# Nanobody variants against a DUF3791 domain-containing protein

The target is a DUF3791 domain-containing protein from the FCB group.

Target sequence: MNEQQQNRVTYIIYCINAFAERYKLSAKQAFAYLQRFKGLVFLDECYEAEHQLSLSDAVDDLSVICKRNGGGLG

Starting nanobody, numbered sequentially along the chain: QVQLQESGGGLVQPGGSLRLSCAASGFTIGEYRMYWVRQAPEKGLEWVSTIGSRSGRTYYKESVKGRFTVSRDNAKNTLYLQMNSLKPEDAAQYYCATSDVTPDEGFTTYRGQGTQVTVSS

Co-folded model of the target and the binder:
């Protein structure tokens, strides 16, 4: 795994943990939720733009995206 | 259908000001992260500024900090870019944009046709 892929994976993990903290979920629960409701797709496709934002703003974006795709949180 | 329409471009002298507008329809602008990008002739798209989806927090490319201000008016469903102290290197076609993921279309980026900013020497 090259350094660029490691940075992307690390960022996604930070977002999962920040999302879990926001909604009082375990990391496993947050990961499953973000995967199911296309939050992880959004992070992967928008990595270049999203990793410049605060984690709080990234969690806001994830909340909006997941709710649009059937999620109940946010 | 999502639509974005930029306006407010024009010709200005160095040091001048312009205010760009981006009128949105088909979605609520305050629910999404919105951003401005620009493109000079024969160059790629360059990120300029972002406003957060809920926080309204603003982010700027270093070369425009202190000169440009992004804002939005949720009642008019409109995004703005106030550009002050314009330089020749700011001349470009300016676009507003957002990205979304939907059940029907997956990942999609929306942007308008752009508005031209020209800075005469």

Every structure and binding outcome described here is computed rather than measured.

## I29F

With I29F in the nanobody's CDR1, the predicted interface is likely better than that of the starting design. Neither side chain holds a steady contact with the target, so the effect is presumably indirect. Binder E31 and Y32 now rest against target V64, and binder Y59 against target Q52, while binder S53 loses its hydrogen bond to target D61. The variant becomes the parent, the design on which further swaps are made.

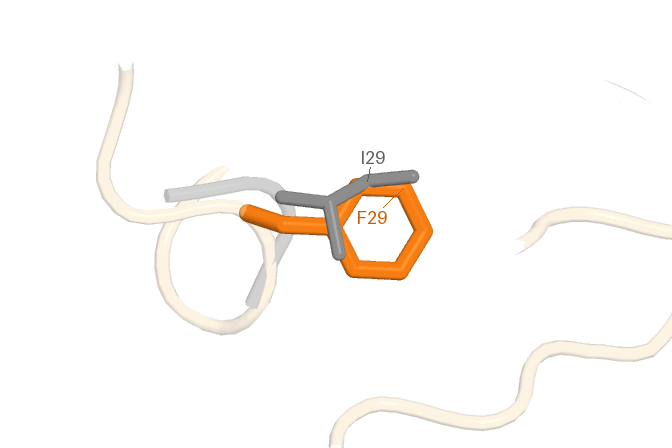
The I29F swap, with the old side chain gray and the new one orange; target residues, blue in close-ups, are too distant to be drawn here. These views use one predicted model apiece and draw its polar contacts as dashes; the discussion ignores those that don't recur across predictions.

## R33Q, S55N and Y59A

Under R33Q in CDR1 with S55N and Y59A in CDR2, interaction is predicted to be strongly disfavoured. In the parent, R33 forms a salt bridge with target E50, S55 and Y59 both hydrogen-bond to target D57, and the Y59 ring lies against target Q52 and L53. The variant has no reliable pose. Removing a positive charge and a tyrosine from this acidic surface is a plausible cause, and the parent stays.

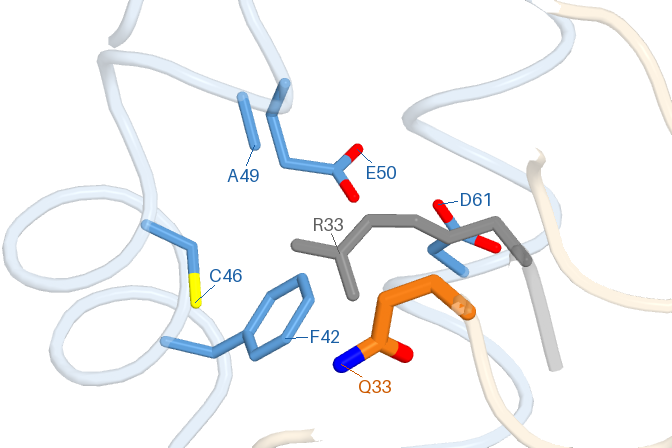
R33Q beside target F42, C46, A49, E50 and D61.

## S55R, P103H and F107R

In the presence of S55R and the CDR3 swaps P103H and F107R, modelled binding appears greatly diminished. The parent's S55 hydrogen-bonds to target D57, its P103 meets target N69, and its F107 covers target E45 and C46. Large polar replacements may fit these sites poorly, but the variant cannot be placed with confidence and is set aside.

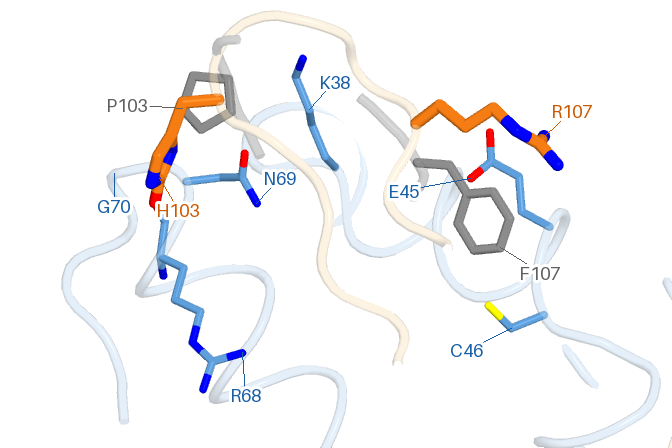
P103H and F107R with target K38, E45, C46, R68 and N69.

## V101Y, T102L and F107I

On these predictions, the CDR3 swaps V101Y, T102L and F107I are a large loss for binding. The parent's V101 nestles among target K38, F42 and I65, with its backbone hydrogen-bonded to target N69, whereas its T102 only grazes the surface. Tyrosine may be too large for the valine's site, and isoleucine may replace the F107 ring poorly. No dependable pose emerges to test either idea, and the parent is retained.

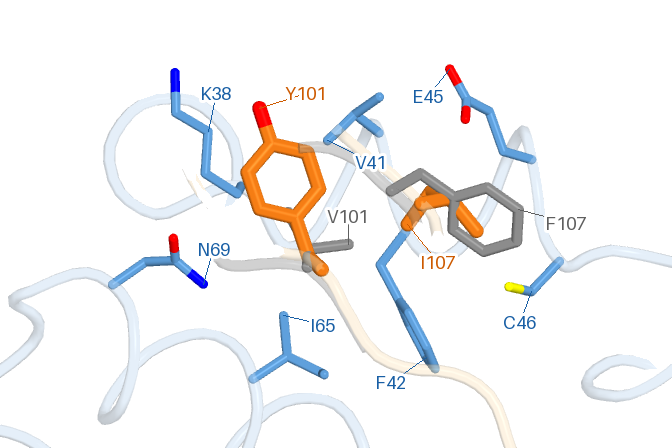
V101Y and F107I among target K38, F42, E45, C46, I65 and N69.

## S99I

The computed interface for S99I, in CDR3, is likely far worse than that of the parent. The serine lies just within reach of target F42, C46 and I65. These nonpolar neighbours might seem to suit isoleucine, yet this single swap leaves no convincing bound arrangement. There is probably too little room for a branched side chain, or the loop needs serine to hold its shape. Serine stays.

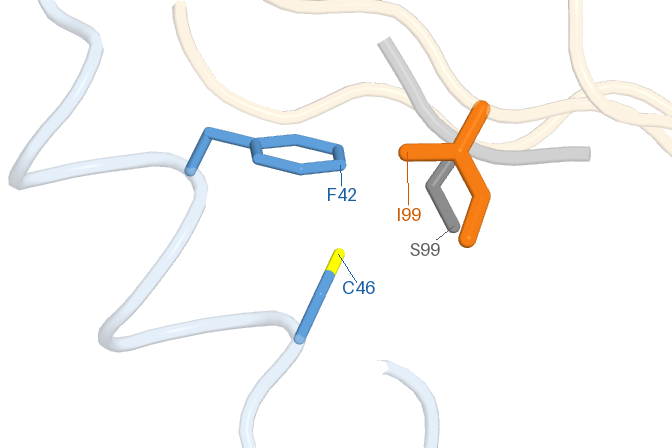
S99I next to target F42 and C46.

## R54K and P103N

Under R54K in CDR2 and P103N in CDR3, interaction is expected to be heavily disfavoured. Binder R54 lies against target D60, near the like charge of target R22, and binder P103 leans on target N69. Lysine keeps the charge but lacks arginine's flat guanidinium group, and asparagine lacks proline's backbone restraint. Either could matter, but the variant's pose is uncertain, and neither swap is kept.

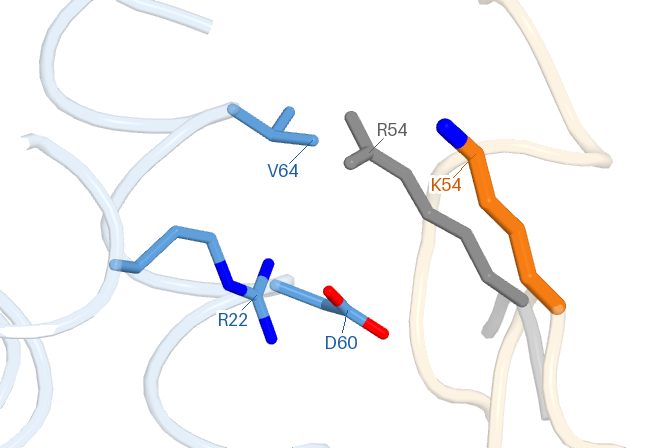
R54K, laid onto the parent's pose, with target R22, D60 and V64.

## G52S, S53G and F107L

With G52S and S53G in CDR2 and F107L in CDR3, predicted binding appears essentially unaffected. The new S52 hydrogen-bonds to target D57, while G53 gives up a faint contact with target D60 and D61. Leucine covers target E45 and C46 as phenylalanine does, suggesting that this patch can accept a nonaromatic hydrophobic group. Small effects may also cancel. The parent is unchanged.

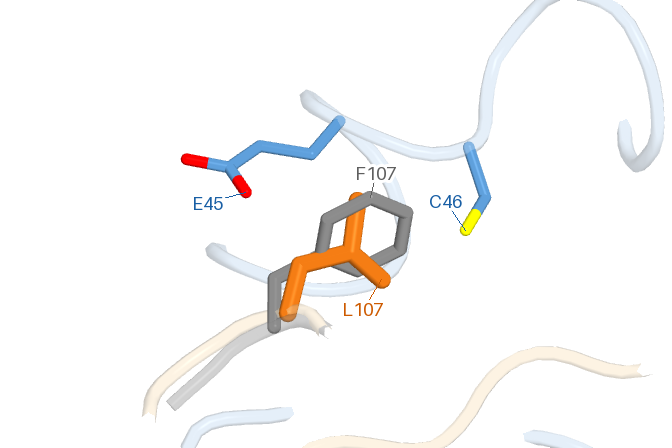
F107L against target E45 and C46.

## G30S and T50I

As modelled, G30S in CDR1 and T50I in CDR2 are a gain for binding. Binder position 30 has no steady target contact before or after. At position 50, threonine meets only target L53, whereas isoleucine also reaches target A49 and Q52. The broader nonpolar contact may help, although an effect of S30 on its loop cannot be excluded. Both swaps pass into the new parent.

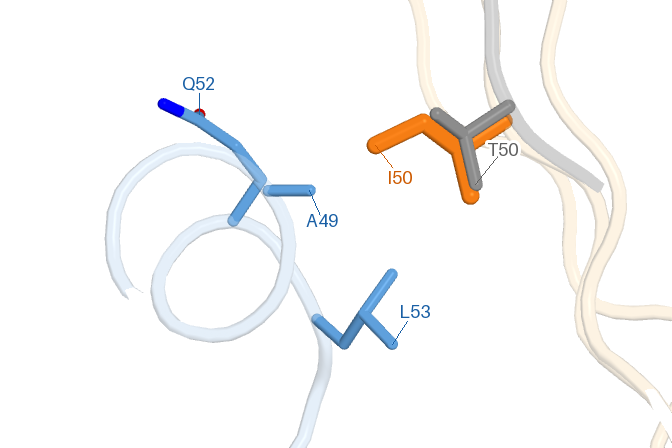
T50I with target A49, Q52 and L53.

## P103V

For P103V in CDR3, the predicted interface is likely worse than the parent's. Proline sits against target N69, which valine only brushes, and an added contact between binder D100 and target R68 does not make up the difference. The proline ring probably supplies both a close fit and a suitable bend in the loop, and it is retained.

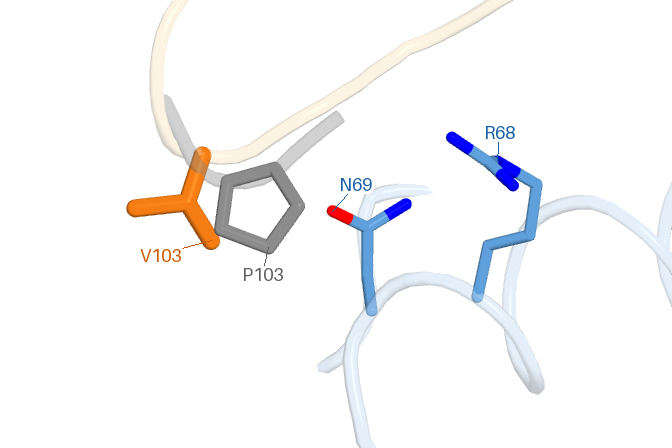
P103V near target R68 and N69.

## S53G

Under S53G alone, interaction is predicted to be about the same. This CDR2 serine only skims target D60 and D61, and glycine makes no lasting contact. Target R68 gains a contact with binder T102 and loses its hydrogen bond to binder Y32. The serine side chain seems dispensable, but the swap is not adopted here.

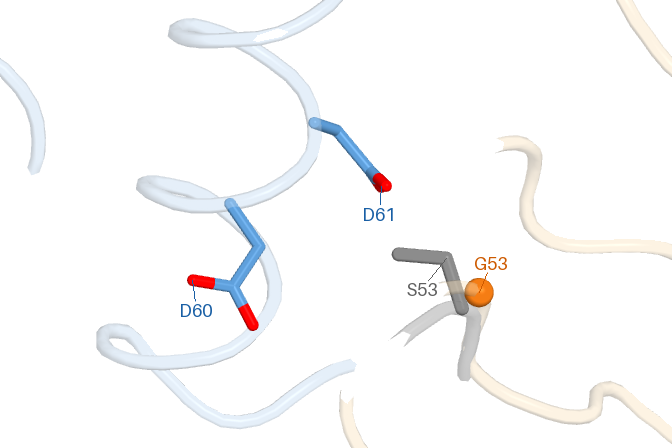
S53G beside target D60 and D61.

## I50T, F107L and T109K

In the presence of I50T in CDR2 with F107L and T109K in CDR3, computed binding appears sharply diminished. The variant, which has no trustworthy pose, gives up the isoleucine spanning target A49, Q52 and L53 and the ring covering target E45 and C46. It also adds a charge at a position with no steady target contact. F107L is tolerated in an earlier combination, so the cost may lie in the other swaps or in their joint effect. The parent stands.

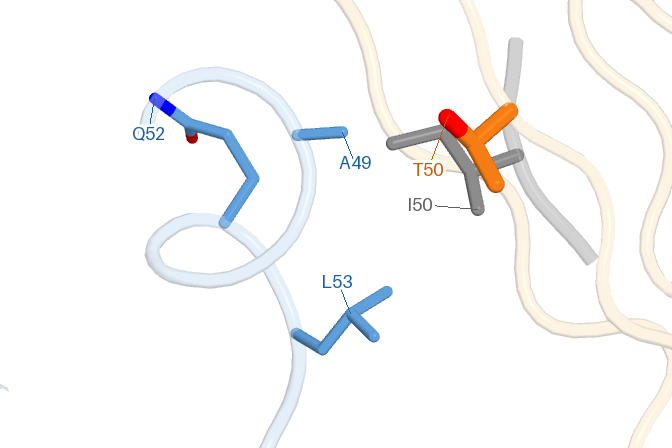
I50T facing target A49, Q52 and L53.

## I50N, S53G and T58P

Judged by the predictions, the CDR2 swaps I50N, S53G and T58P are a gain for binding. Their own contacts do not explain it: N50 trades isoleucine's packing for a light touch on target L53, and neither G53 nor P58 steadily meets the target.

Elsewhere, binder R33, Y35 and R54 gain contacts with target L53, A49 and V64, respectively, and R54 is no longer near the like charge of target R22. Binder Y32 loses its hydrogen bond to target R68, and binder Y59 its contact with target Q52. The swaps may together reshape CDR2 and reseat its neighbours. All three enter the new parent.

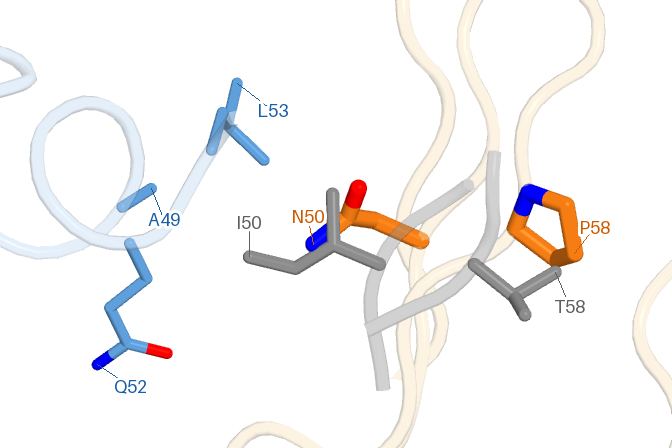
I50N and T58P with target A49, Q52 and L53.

## D100Y and V101D

The modelled interface for D100Y and V101D, both in CDR3, is likely far worse than that of the parent. Y100 lies against target R68 and hydrogen-bonds to it, but the aspartate's salt bridge is gone. D101 forms a salt bridge with target K38, yet loses valine's packing against target F42 and I65 and the backbone bond to target N69. An ion pair seems a poor exchange for that hydrophobic fit, although the swaps are not tested separately. Both are dropped.

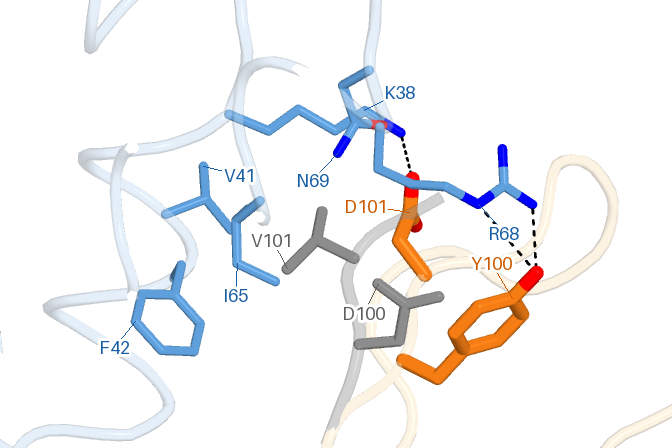
D100Y and V101D among target K38, F42, I65, R68 and N69.

## Y32V and Y59F

Under Y32V in CDR1 and Y59F in CDR2, interaction is predicted to be strongly disfavoured. V32 loses the tyrosine's contact with target V64 and scarcely reaches target R68. F59 still rests on target L53 and D57, but without a hydroxyl it forfeits the hydrogen bonds to target D57 and the backbone of target S54. Both losses plausibly contribute, and the parent keeps its tyrosines.

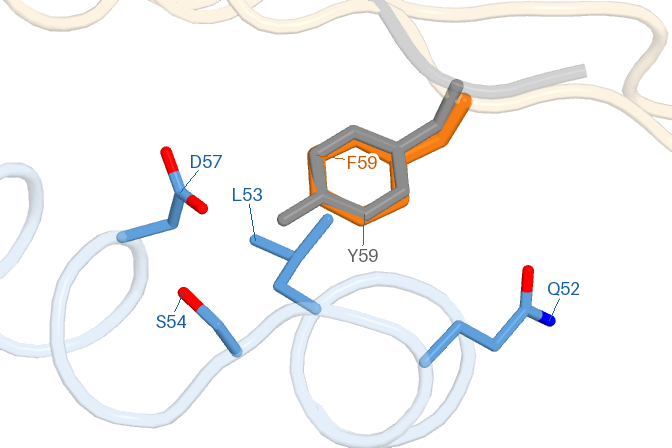
Y59F beside target Q52, L53, S54 and D57.

## N50T, G52S and S55N

With N50T, G52S and S55N in CDR2, predicted binding appears much diminished. Local contacts hardly change: T50 still grazes target L53, S52 finds no steady partner, and N55 keeps the hydrogen bond to target D57. However, binder R54 loses its packing against target D60 and V64, and binder E31 against target V64, while binder Y32 gains a contact with target R68. A displaced loop is a possible explanation. The variant is not kept.

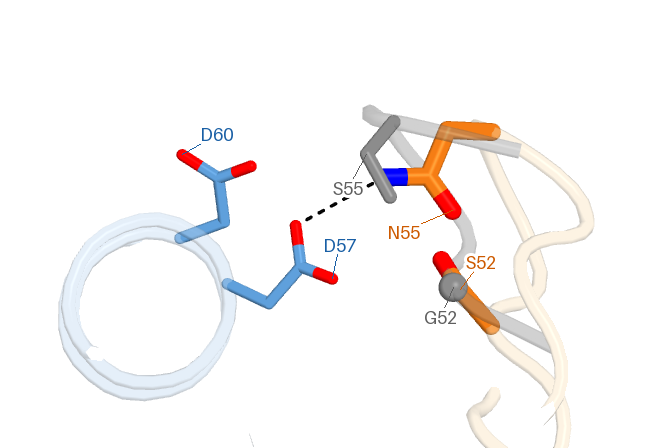
S55N and G52S near target D57 and D60.

## Y32K and V101K

By the computed comparison, Y32K in CDR1 and V101K in CDR3 are a major loss for binding. In the parent, Y32 rests on target V64, and V101 sits among target K38, F42 and I65. Lysines would bring charge to these largely nonpolar contacts, in one case beside a target lysine. That mismatch is an inference, since no reliable pose is found. The parent remains.

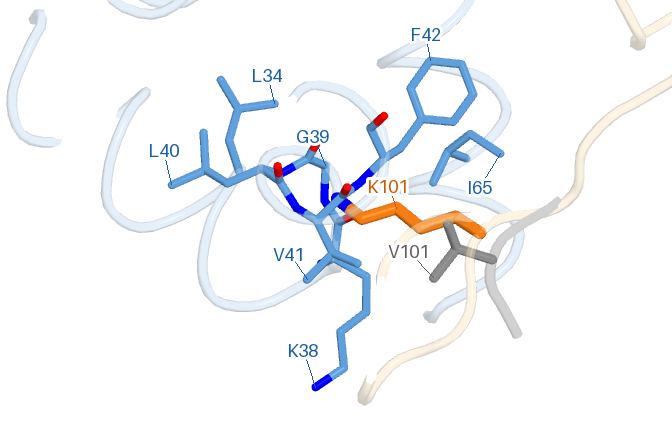
V101K, laid onto the parent's pose, with target K38, V41, F42 and I65.

## T102D, P103T and F107L

For the CDR3 swaps T102D, P103T and F107L, the predicted interface is likely far worse than the parent's. Despite its complementary charge, D102 loses threonine's contact with target R68. T103 only brushes target K38 and N69, while L107 preserves the packing against target E45 and C46. The contacts point tentatively to binder positions 102 and 103, in keeping with P103V. None of the swaps is carried forward.

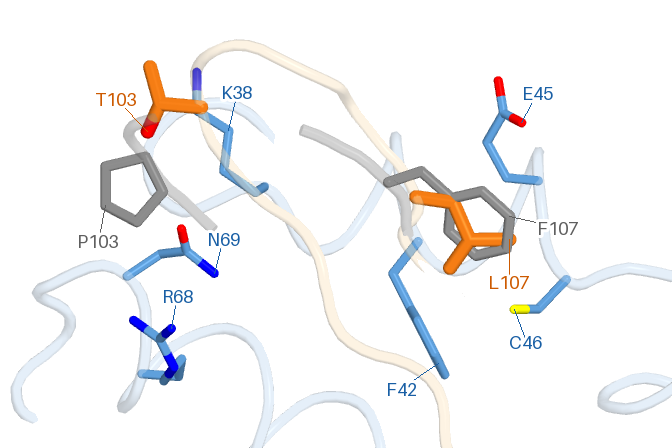
F107L and P103T with target K38, E45, C46, R68 and N69.

## What the target wants from a binder

The best design overall is the variant made with I50N, S53G and T58P. Relative to the start it carries I29F, G30S, T50N, S53G and T58P, and it is predicted to bind far better, with a confidently modelled interface.

Final sequence: QVQLQESGGGLVQPGGSLRLSCAASGFTFSEYRMYWVRQAPEKGLEWVSNIGGRSGRPYYKESVKGRFTVSRDNAKNTLYLQMNSLKPEDAAQYYCATSDVTPDEGFTTYRGQGTQVTVSS

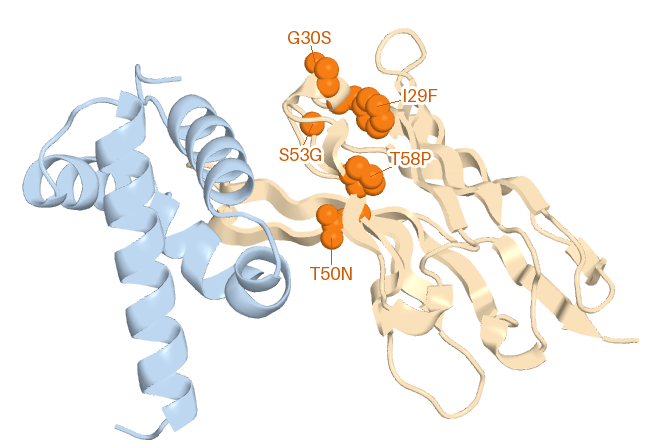
The whole final complex, with the target pale blue, the binder pale orange and the side chains that differ from the start as orange spheres.

In CDR3, the predictions favour a compact hydrophobic residue at 101 against target F42 and I65, proline at 103 against target N69, and a small residue at 99. Single swaps support the last two, whereas the first rests on combinations. The best design also keeps a hydrophobic side chain at 107 over target E45 and C46, and binder D100 and T102 against target R68.

In CDR1 and CDR2, the favoured designs meet the target's acidic D57, D60 and D61 with positive charges and hydrogen-bond donors: binder R33, R54, R57, S55 and Y59. Binder Y32 supplies a ring against target V64. Residues with little direct contact also count, as F29 improves predicted binding alone, and N50, G53 and P58 do so together.

The predictions argue against isoleucine at binder position 99 and against replacing P103. They also disfavour combinations that put charge or bulk at 101 or remove the Y59 hydroxyl, even when a new salt bridge forms in return.